A patch of helices and loops that mixes hydrophobic, polar and charged groups poses a problem of chemical matching: a binder must cover the greasy parts while replacing the hydrogen bonds that the polar parts make with water. Here the patch belongs to the divalent-cation tolerance protein CutA of Insolitispirillum peregrinum, and the binder is a 114-residue nanobody. Every structure and binding effect described is a computed prediction, and none has been measured.

Target sequence: MSRQTETDVQILYCTAADQQQALAIGQSLVDARLAACVNILGPMTSIYRWEDKTETSVEVAFIVKTTTECVDLAISLIKNMHSYELPCIVTVPVSGGCGDFLSWIRQSVAR

Starting nanobody: QVQLVESGGGLVQAEGSLRLSCLVSGDVSSLFLMGWYRQAPGKQREFVARILDNDDTAYADSVRGRFTISKDNSKKTLYLQMGSLQPEDTAVYYCRLINSTFYWGQGTQVTVSS

Structure prediction before any mutation:
Amino acid sequence: MSRQTETDVQILYCTAADQQQALAIGQSLVDARLAACVNILGPMTSIYRWEDKTETSVEVAFIVKTTTECVDLAISLIKNMHSYELPCIVTVPVSGGCGDFLSWIRQSVAR
Amino acid sequence: QVQLVESGGGLVQAEGSLRLSCLVSGDVSSLFLMGWYRQAPGKQREFVARILDNDDTAYADSVRGRFTISKDNSKKTLYLQMGSLQPEDTAVYYCRLINSTFYWGQGTQVTVSS
């Protein structure tokens, strides 16, 4: 088993207000070659504090698979399409994985 | 009300050049990301090039060095300068705009003969 400290592959964990928004963002990312794929995980309940109030809402979580070189542009696209002023968009570096799958991610994006 | 209209396609001999244009009409929120895609007969639509509002560009490997994407925000127009054209570049070329949503044009035919 081969192991690296980090790869050039990044995962974005994101939320959207609803499935329609997640689909529109995901399709745009893949079509623009800013992501290899997007996994829409479905509805979930969010509990958070906003302006000193605890709020509960139903949102949709989705995962974006991309590269370090594309990740900032992917974030910009998500922000541009998102309905929230402060959308959840966080990166998770990928430390390793199936080599063929990581290669497919690299080949699926354009720089 | 937003429409993307491609123009500039046609018949050209191999090693020739063409310049495609895509006019964005209607009231758009932004020209954040624009791109060109193409579809040859019997093939799936494929990515050709994209340009962002900060002028960052990317190209498919098959066209890098031969094609140049550019835009003129004041004219709301996207361009594709195609040089050193080959028969395998024959396709319908589509313009796309991505901002808070996405839009497709109806396409313009490019035919490269030998």
């Amino acid at each position: 088993m081969s192991r690296q400290t980090e790869t050039d592959v990044q995962i974005l964990y994101c939320t959207a207000a609803d499935q329609q928004q997640a689909l529109a963002i995901g399709q745009s990312l893949v079509d623009a070659r800013l992501a290899a794929c997007v996994n829409i995980l479905g509805p979930m309940t969010s509990i958070y504090r906003w302006e000193d109030k605890t709020e509960t809402s139903v949102e949709v979580a989705f995962i974006v698979k991309t590269t370090t070189e594309c990740v900032d542009l992917a974030i910009s696209l998500i922000k541009n399409m998102h309905s929230y002023e402060l959308p959840c968009i966080v990166t998770v570096p990928v430390s390793g994985g199936c080599g063929d799958f990581l290669s497919w991610i690299r080949q699926s994006v354009a720089r | 009300q937003v429409q993307l209209v491609e123009s500039g396609g046609g018949l050209v001999q191999a090693e020739g050049s063409l310049r495609l244009s895509c006019l964005v009409s209607g009231d758009v929120s932004s020209l954040f990301l624009m791109g060109w895609y193409r579809q040859a007969p019997g093939k799936q639509r494929e990515f050709v090039a994209r340009i962002l509002d900060n002028d960052d560009t990317a190209y498919a490997d098959s066209v890098r060095g031969r094609f140049t994407i550019s835009k003129d925000n004041s004219k709301k127009t996207l361009y594709l300068q195609m040089g050193s054209l080959q028969p395998e570049d024959t396709a319908v070329y589509y313009c796309r705009l991505i901002n808070s949503t996405f839009y497709w044009g109806q396409g313009t035919q490019v035919t490269v003969s030998s």

Numbering is sequential along each chain and follows no antibody scheme. In the starting model, the nanobody's CDR1, CDR2, CDR3 and framework all contact the target. Each round makes several swaps in the parent sequence, the best nanobody so far, and is compared with it. Because swaps come together, explanations are inferences.

The first round makes Thr101→Ile + Phe102→Leu in CDR3. Thr101 has no lasting contact, and Phe102 only grazes target Ala24 and Ser28. The calculation disfavors the pair. The variant cannot be placed reliably on the target, a result that such faint original contacts do not explain.

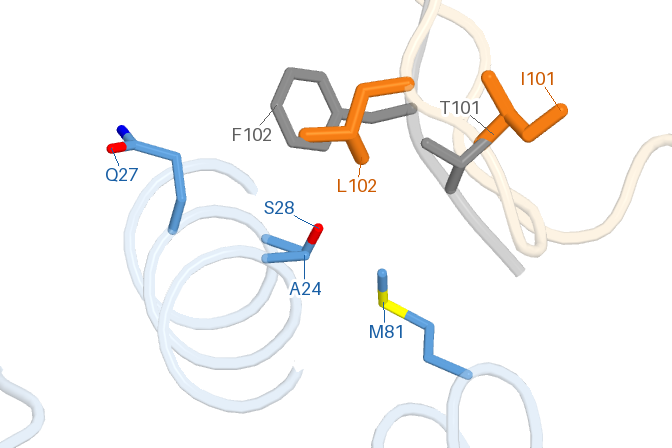
Phe102→Leu and Thr101→Ile near target Ala24, Gln27, Ser28 and Met81, with old side chains gray, new ones orange and target residues blue. Here and below, any dashes link polar atoms that lie close in one sampled model; a bond that most other predictions lack is treated as absent in the text.

Leu33→Val + Leu52→Lys + Ser100→Pro alters each CDR. Leu33 rests against target Ala32 and Leu52 against target Leu73, while Ser100 brushes target Asn80 and Met81. This combination is disfavored, and its binding geometry is uncertain. Valine may be too short, lysine brings charge to a hydrophobic contact, and proline restricts the loop; any of these could be responsible.

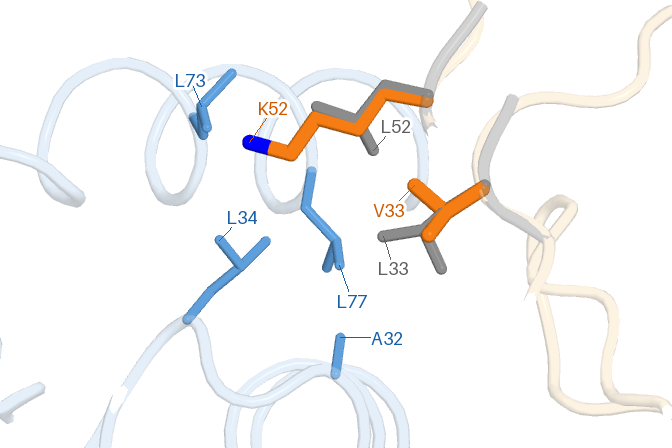
Leu33→Val and Leu52→Lys, overlaid on the parent's pose, with target Ala32, Leu34, Leu73 and Leu77.

In Asn99→Met + Phe102→Tyr, both CDR3 residues start at the margin, Asn99 near target Asn80 and Met81, and Phe102 near target Ala24 and Ser28. The calculation prefers the parent sequence. No dependable complex emerges, and although methionine gives up a polar amide, the contacts offer no clear cause.

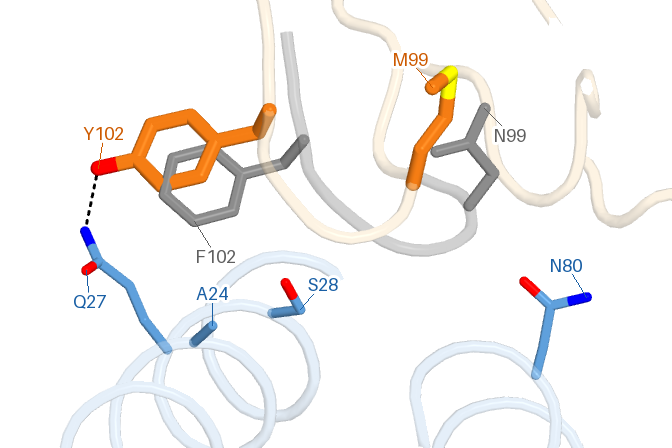
Phe102→Tyr and Asn99→Met beside target Ala24, Gln27, Ser28 and Asn80.

Next comes Arg50→Tyr + Ala58→Gln + Thr101→Val. In CDR2, Arg50 hydrogen-bonds to the backbone of target Ala32 and Ala110, and Ala58 lies against target Ala110 and Arg111; Thr101 has no regular partner. The set is disfavored, with no well-defined pose. Tyrosine probably cannot bridge separate backbone carbonyls as a guanidinium group can, and glutamine may crowd the target's C-terminus.

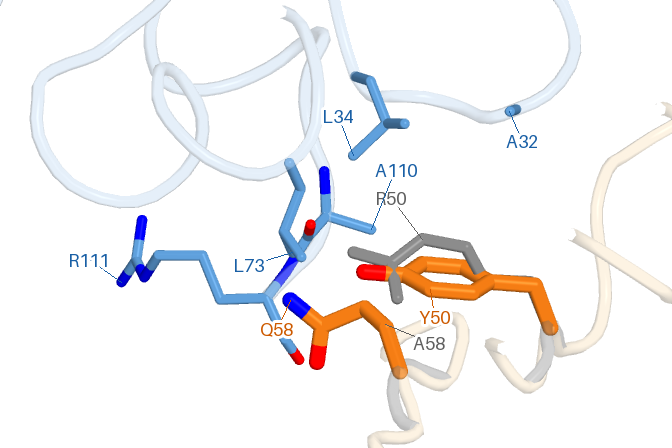
Arg50→Tyr and Ala58→Gln, overlaid on the parent's pose, with target Ala32, Leu34, Ala110 and Arg111.

Arg50→Lys + Thr57→Leu + Phe102→Trp replaces the same backbone-binding arginine, along with Thr57, which skims target Arg111, and the peripheral Phe102. The calculation disfavors this variant too, and leaves its position unresolved. Lysine keeps the charge but lacks arginine's flat, spread-out array of donors, so hydrogen-bond geometry may matter more here than charge.

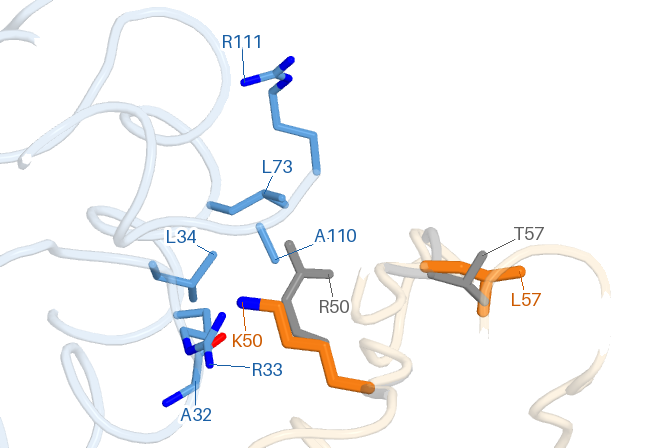
Arg50→Lys and Thr57→Leu, overlaid on the parent's pose, with target Ala32, Arg33, Ala110 and Arg111.

Thr57→Ile + Ser100→Arg changes residues in only light contact, Thr57 with target Arg111 and Ser100 with target Asn80 and Met81. The pair is favored by the calculation and becomes the parent sequence. Ile57 still only skims target Arg111, but Arg100 now hydrogen-bonds to the backbone of target His82. Arginine's reach to the loop just beyond a helix is the likelier source of the gain, though neither swap is tested alone.

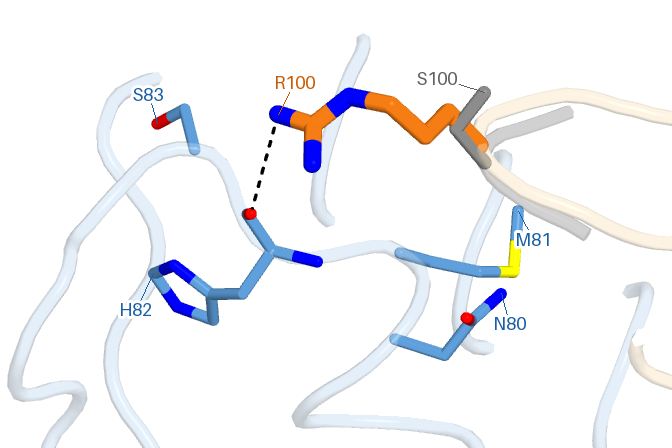
Ser100→Arg beside target Asn80, Met81, His82 and Ser83.

The following round introduces Phe32→Trp + Arg96→Lys + Ile98→Arg. Phe32, in CDR1, lies across target Ser76, Leu77 and Asn80. In CDR3, Arg96 forms a salt bridge with target Asp31, and Ile98 leans on target Ser28 and Met81. The result is strongly disfavored and has no trustworthy pose. A larger ring may not fit against the helix, and arginine puts a charge where a compact hydrocarbon sat.

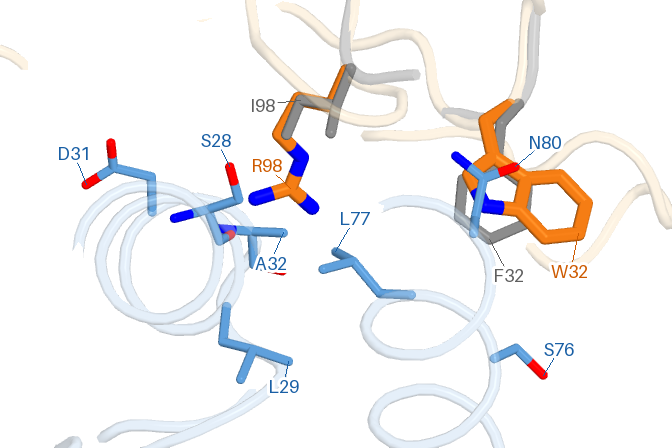
Phe32→Trp and Ile98→Arg, overlaid on the parent's pose, with target Ser28, Asp31, Ser76, Leu77 and Asn80.

With Leu33→Asn + Arg100→Asn, amides replace the leucine on target Ala32 and the arginine bonded to target His82. The calculation weighs heavily against them, and the docking becomes uncertain. Asparagine is plausibly too polar to cover an alanine at the first position and too short to reach the backbone from the second.

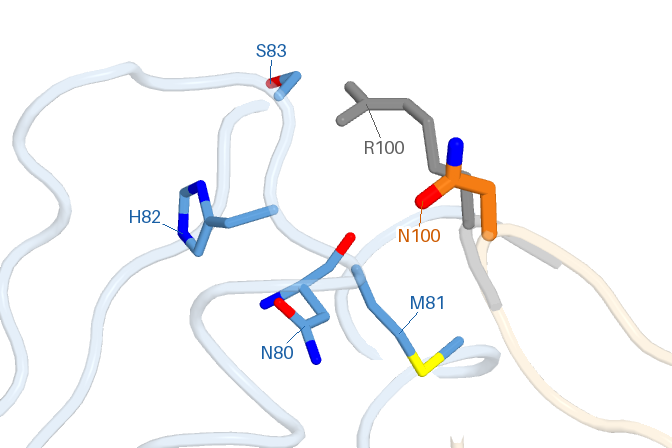
Arg100→Asn near target Asn80, Met81, His82 and Ser83.

Arg50→Lys + Asp56→Arg + Phe102→Trp follows. In this parent, Arg50 adds packing against target Ala32 and Leu34 to its backbone bonds. Asp56, in CDR2, touches target Leu73 and pairs with target Arg111, while Phe102 rests on target Ala24. The variant is strongly disfavored, without a settled binding mode. Besides the altered donor geometry at position 50, the charge reversal at 56 could turn attraction to target Arg111 into repulsion.

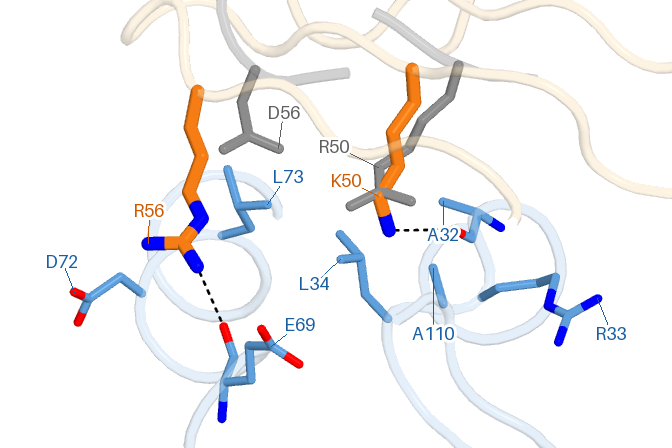
Arg50→Lys and Asp56→Arg among target Ala32, Arg33, Glu69, Asp72, Leu73 and Ala110.

Ser29→Pro + Ala58→Gly + Phe102→Thr involves a CDR1 serine with no persistent contact, the alanine against target Ala110 and Arg111, and the ring on target Ala24. The calculation strongly favors this set, and all its swaps enter the parent sequence. The new residues themselves touch little: Pro29 has no steady partner, Gly58 grazes target Ala110 and Arg111, and Thr102 grazes target Ser28.

The gains appear elsewhere. Framework Phe47 now also contacts target Ala32, framework Arg64 hydrogen-bonds to the backbone of target Arg111, and Asn99 hydrogen-bonds to target Asn80. Meanwhile Arg96 lets go of target Asp31, and Ile98 leaves target Ser28. Removing bulk at the edges may let the nanobody settle differently, and proline may stiffen CDR1, but no single swap can take the credit.

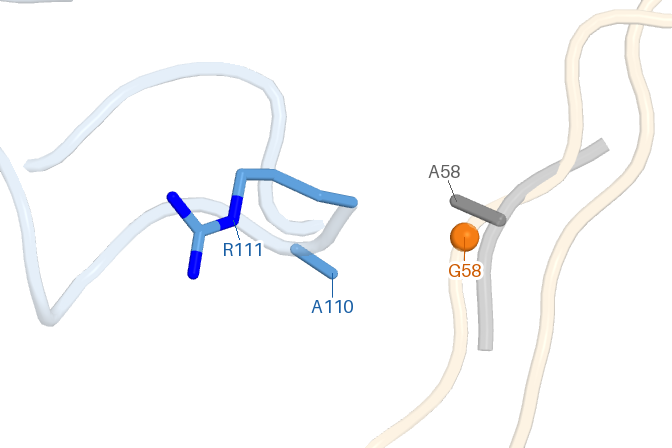
Ala58→Gly beside target Ala110 and Arg111.

The next variant carries Arg50→Glu + Tyr59→Trp + Ile98→Asp. Arg50 by now bonds to the backbone of target Ala32, Arg33 and Ala110; Tyr59, in CDR2, brushes target Ala110 and Arg111; and Ile98 sits against target Met81. It is disfavored by a wide margin and cannot be docked with confidence. Glutamate would face backbone carbonyls with no hydrogen to donate, and aspartate is a poor neighbor for methionine.

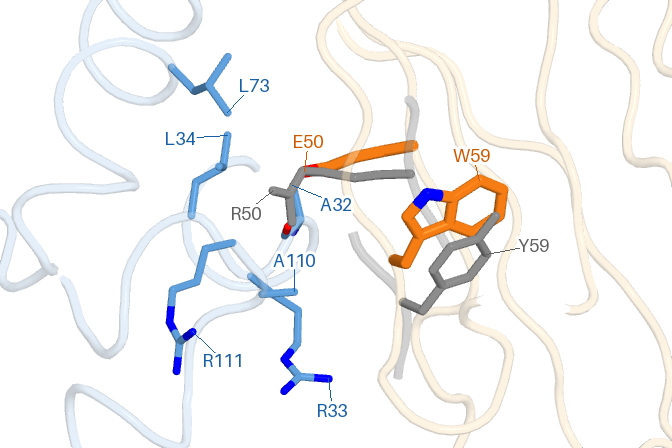
Arg50→Glu and Tyr59→Trp with target Ala32, Arg33, Ala110 and Arg111.

In Gly58→Phe + Arg100→Ile, the glycine lies close to target Ala110 and Arg111, while the arginine hydrogen-bonds to the backbone of target Asn80 and His82 and also binds Asn80 through its own main chain. The calculation strongly disfavors the change and finds no reliable arrangement. Isoleucine has no side-chain donors, and a ring at 58 probably needs more room than there is, consistent with the earlier glutamine and glycine variants.

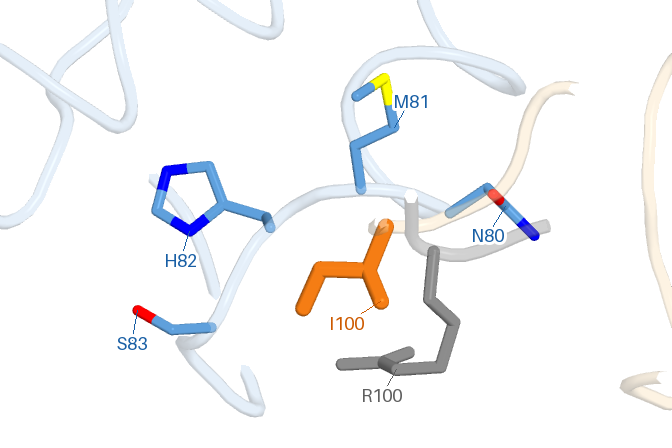
Arg100→Ile, overlaid on the parent's pose, with target Asn80, Met81, His82 and Ser83.

Ile57→Gln + Asn99→Gln + Thr101→Ile alters the hydrogen bond from Asn99 to target Asn80, as well as the slight contacts of Ile57 with target Arg111 and Thr101 with target Met81. This set is strongly disfavored. Gln57 stays marginal, Ile101 has no steady contact, and Gln99 merely brushes target Asn80, suggesting that an extra methylene misplaces the amide. The salt bridge from Arg96 to target Asp31 returns, evidently without compensating.

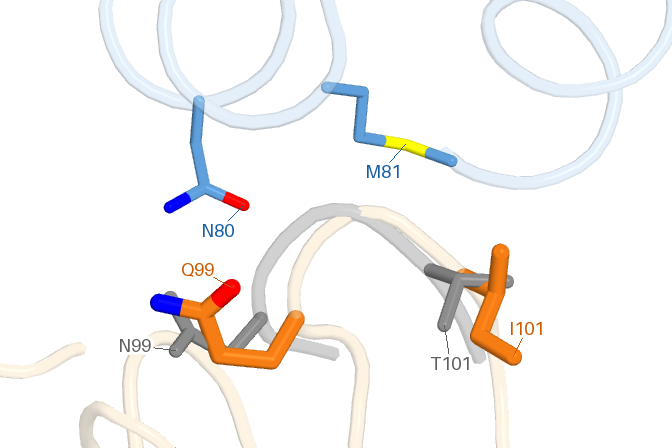
Asn99→Gln and Thr101→Ile beside target Asn80 and Met81.

Arg50→Met + Asp56→Leu makes CDR2 more hydrophobic, replacing the backbone-binding arginine and the aspartate that lies on target Leu73. The calculation comes down firmly against the pair, whose pose is indeterminate. Leucine might seem suited to target Leu73, but methionine can imitate only arginine's packing, and would likely leave the target's carbonyls without a donor.

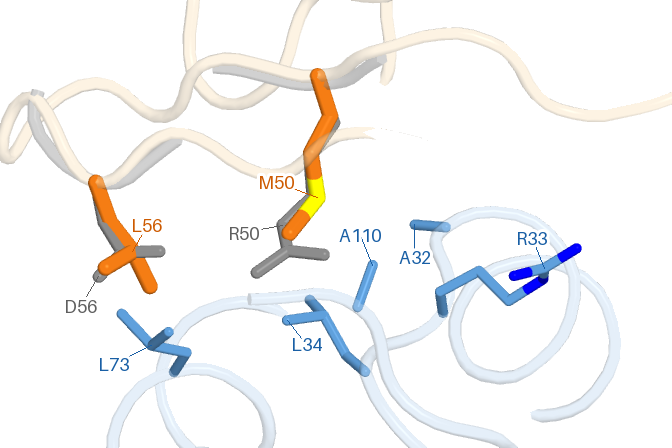
Arg50→Met and Asp56→Leu, overlaid on the parent's pose, with target Ala32, Arg33, Leu34, Leu73 and Ala110.

Met34→Leu + Ile57→Thr + Thr102→Phe changes a CDR1 residue without steady target contact and restores the starting residues at 57 and 102, where the parent grazes target Arg111 and Ser28 respectively. The variant is strongly disfavored. Thr57 skims the same arginine, and neither Leu34 nor Phe102 finds a lasting partner. Arg100 loses its hydrogen bond to the backbone of target Asn80 as Arg96 regains target Asp31, hinting at a drift toward the earlier seating.

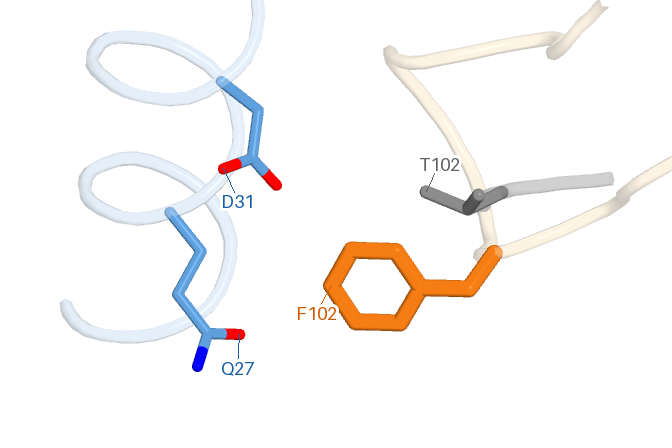
Thr102→Phe, with the parent overlaid on the new pose, near target Gln27 and Asp31.

Phe32→Arg + Tyr59→His exchanges the ring covering target Ser76, Leu77 and Asn80, and the tyrosine at the fringe of target Ala110 and Arg111. The parent sequence is heavily favored over this variant, which has no credible pose. A flexible, charged chain is probably poor cover for target Leu77; together with the tryptophan variant, this suggests that both size and hydrophobicity count at 32.

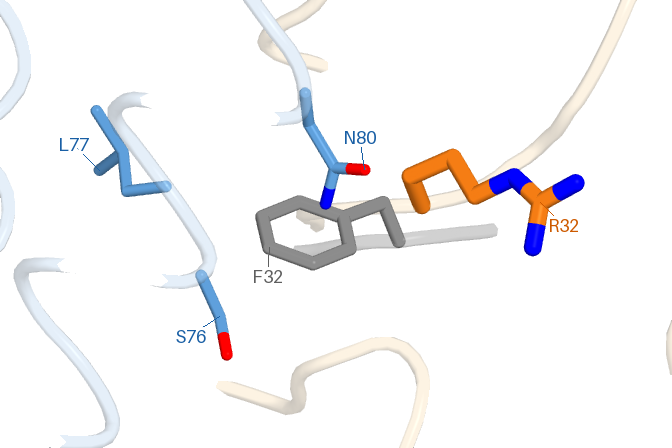
Phe32→Arg against target Ser76, Leu77 and Asn80.

Leu33→Val + Arg100→Gln shortens both the residue on target Ala32 and the one bonded to target Asn80 and His82. The calculation strongly disfavors the pair, again leaving the placement in doubt. Valine stays hydrophobic and glutamine can still donate hydrogen bonds, so lost reach is a plausible cause, as is the lost charge at 100.

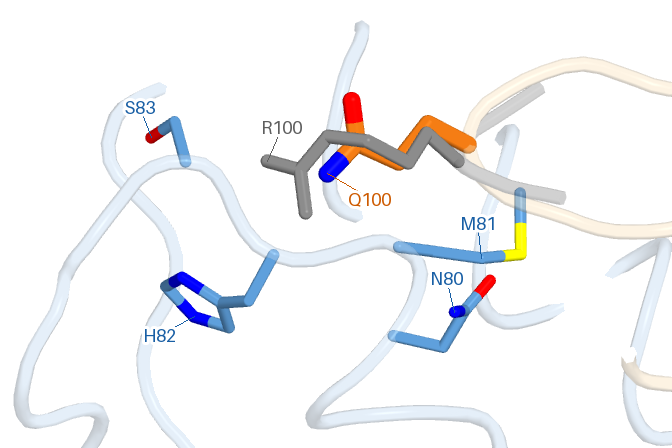
Arg100→Gln near target Asn80, Met81, His82 and Ser83.

The best design overall carries Ser29→Pro + Thr57→Ile + Ala58→Gly + Ser100→Arg + Phe102→Thr. It is strongly favored over the starting nanobody, and its interface is predicted with confidence.

Final nanobody: QVQLVESGGGLVQAEGSLRLSCLVSGDVPSLFLMGWYRQAPGKQREFVARILDNDDIGYADSVRGRFTISKDNSKKTLYLQMGSLQPEDTAVYYCRLINRTTYWGQGTQVTVSS

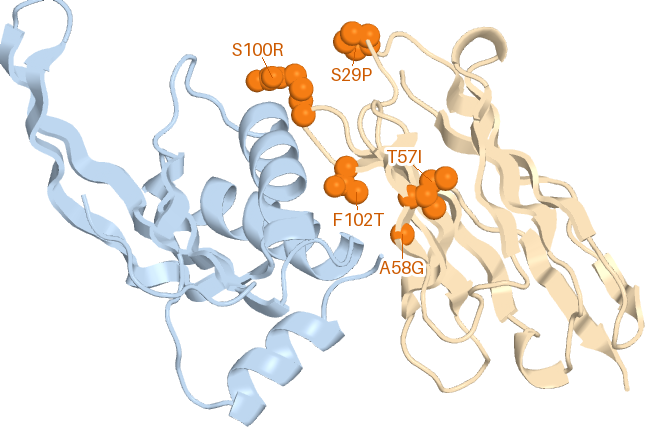
The final complex, with the target pale blue, the binder pale orange and side chains that differ from the start as orange spheres.

The predictions favor a binder that offers hydrogen bonds to this target's exposed backbone. Arginine serves at binder position 50, for target Ala32, Arg33 and Ala110; at 100, for target Asn80 and His82; and at 64, for target Arg111. Binder Asn99 supplies a short amide for target Asn80, and binder Tyr37 bonds to the backbone of target Asp31. Around these bonds, the models favor fitted hydrophobic side chains: Phe32 on target Leu77 and its neighbors, Leu33 and Phe47 on target Ala32, Leu52 alongside Asp56 on target Leu73, and Ile98 on target Met81. Binder Tyr37, Phe47 and Arg64 are never varied, so their roles rest on modelled contacts alone.

At the edges, the favored combination has glycine at binder position 58 and threonine at 102. With the caveat that no swap is isolated, the predictions argue against bulk at 58, against replacing Arg50 (even with lysine) or Arg100, and against putting charge into the hydrophobic contacts at 32, 52 and 98. The salt bridge to target Asp31 appears dispensable, since the design with the best predicted binding does without it.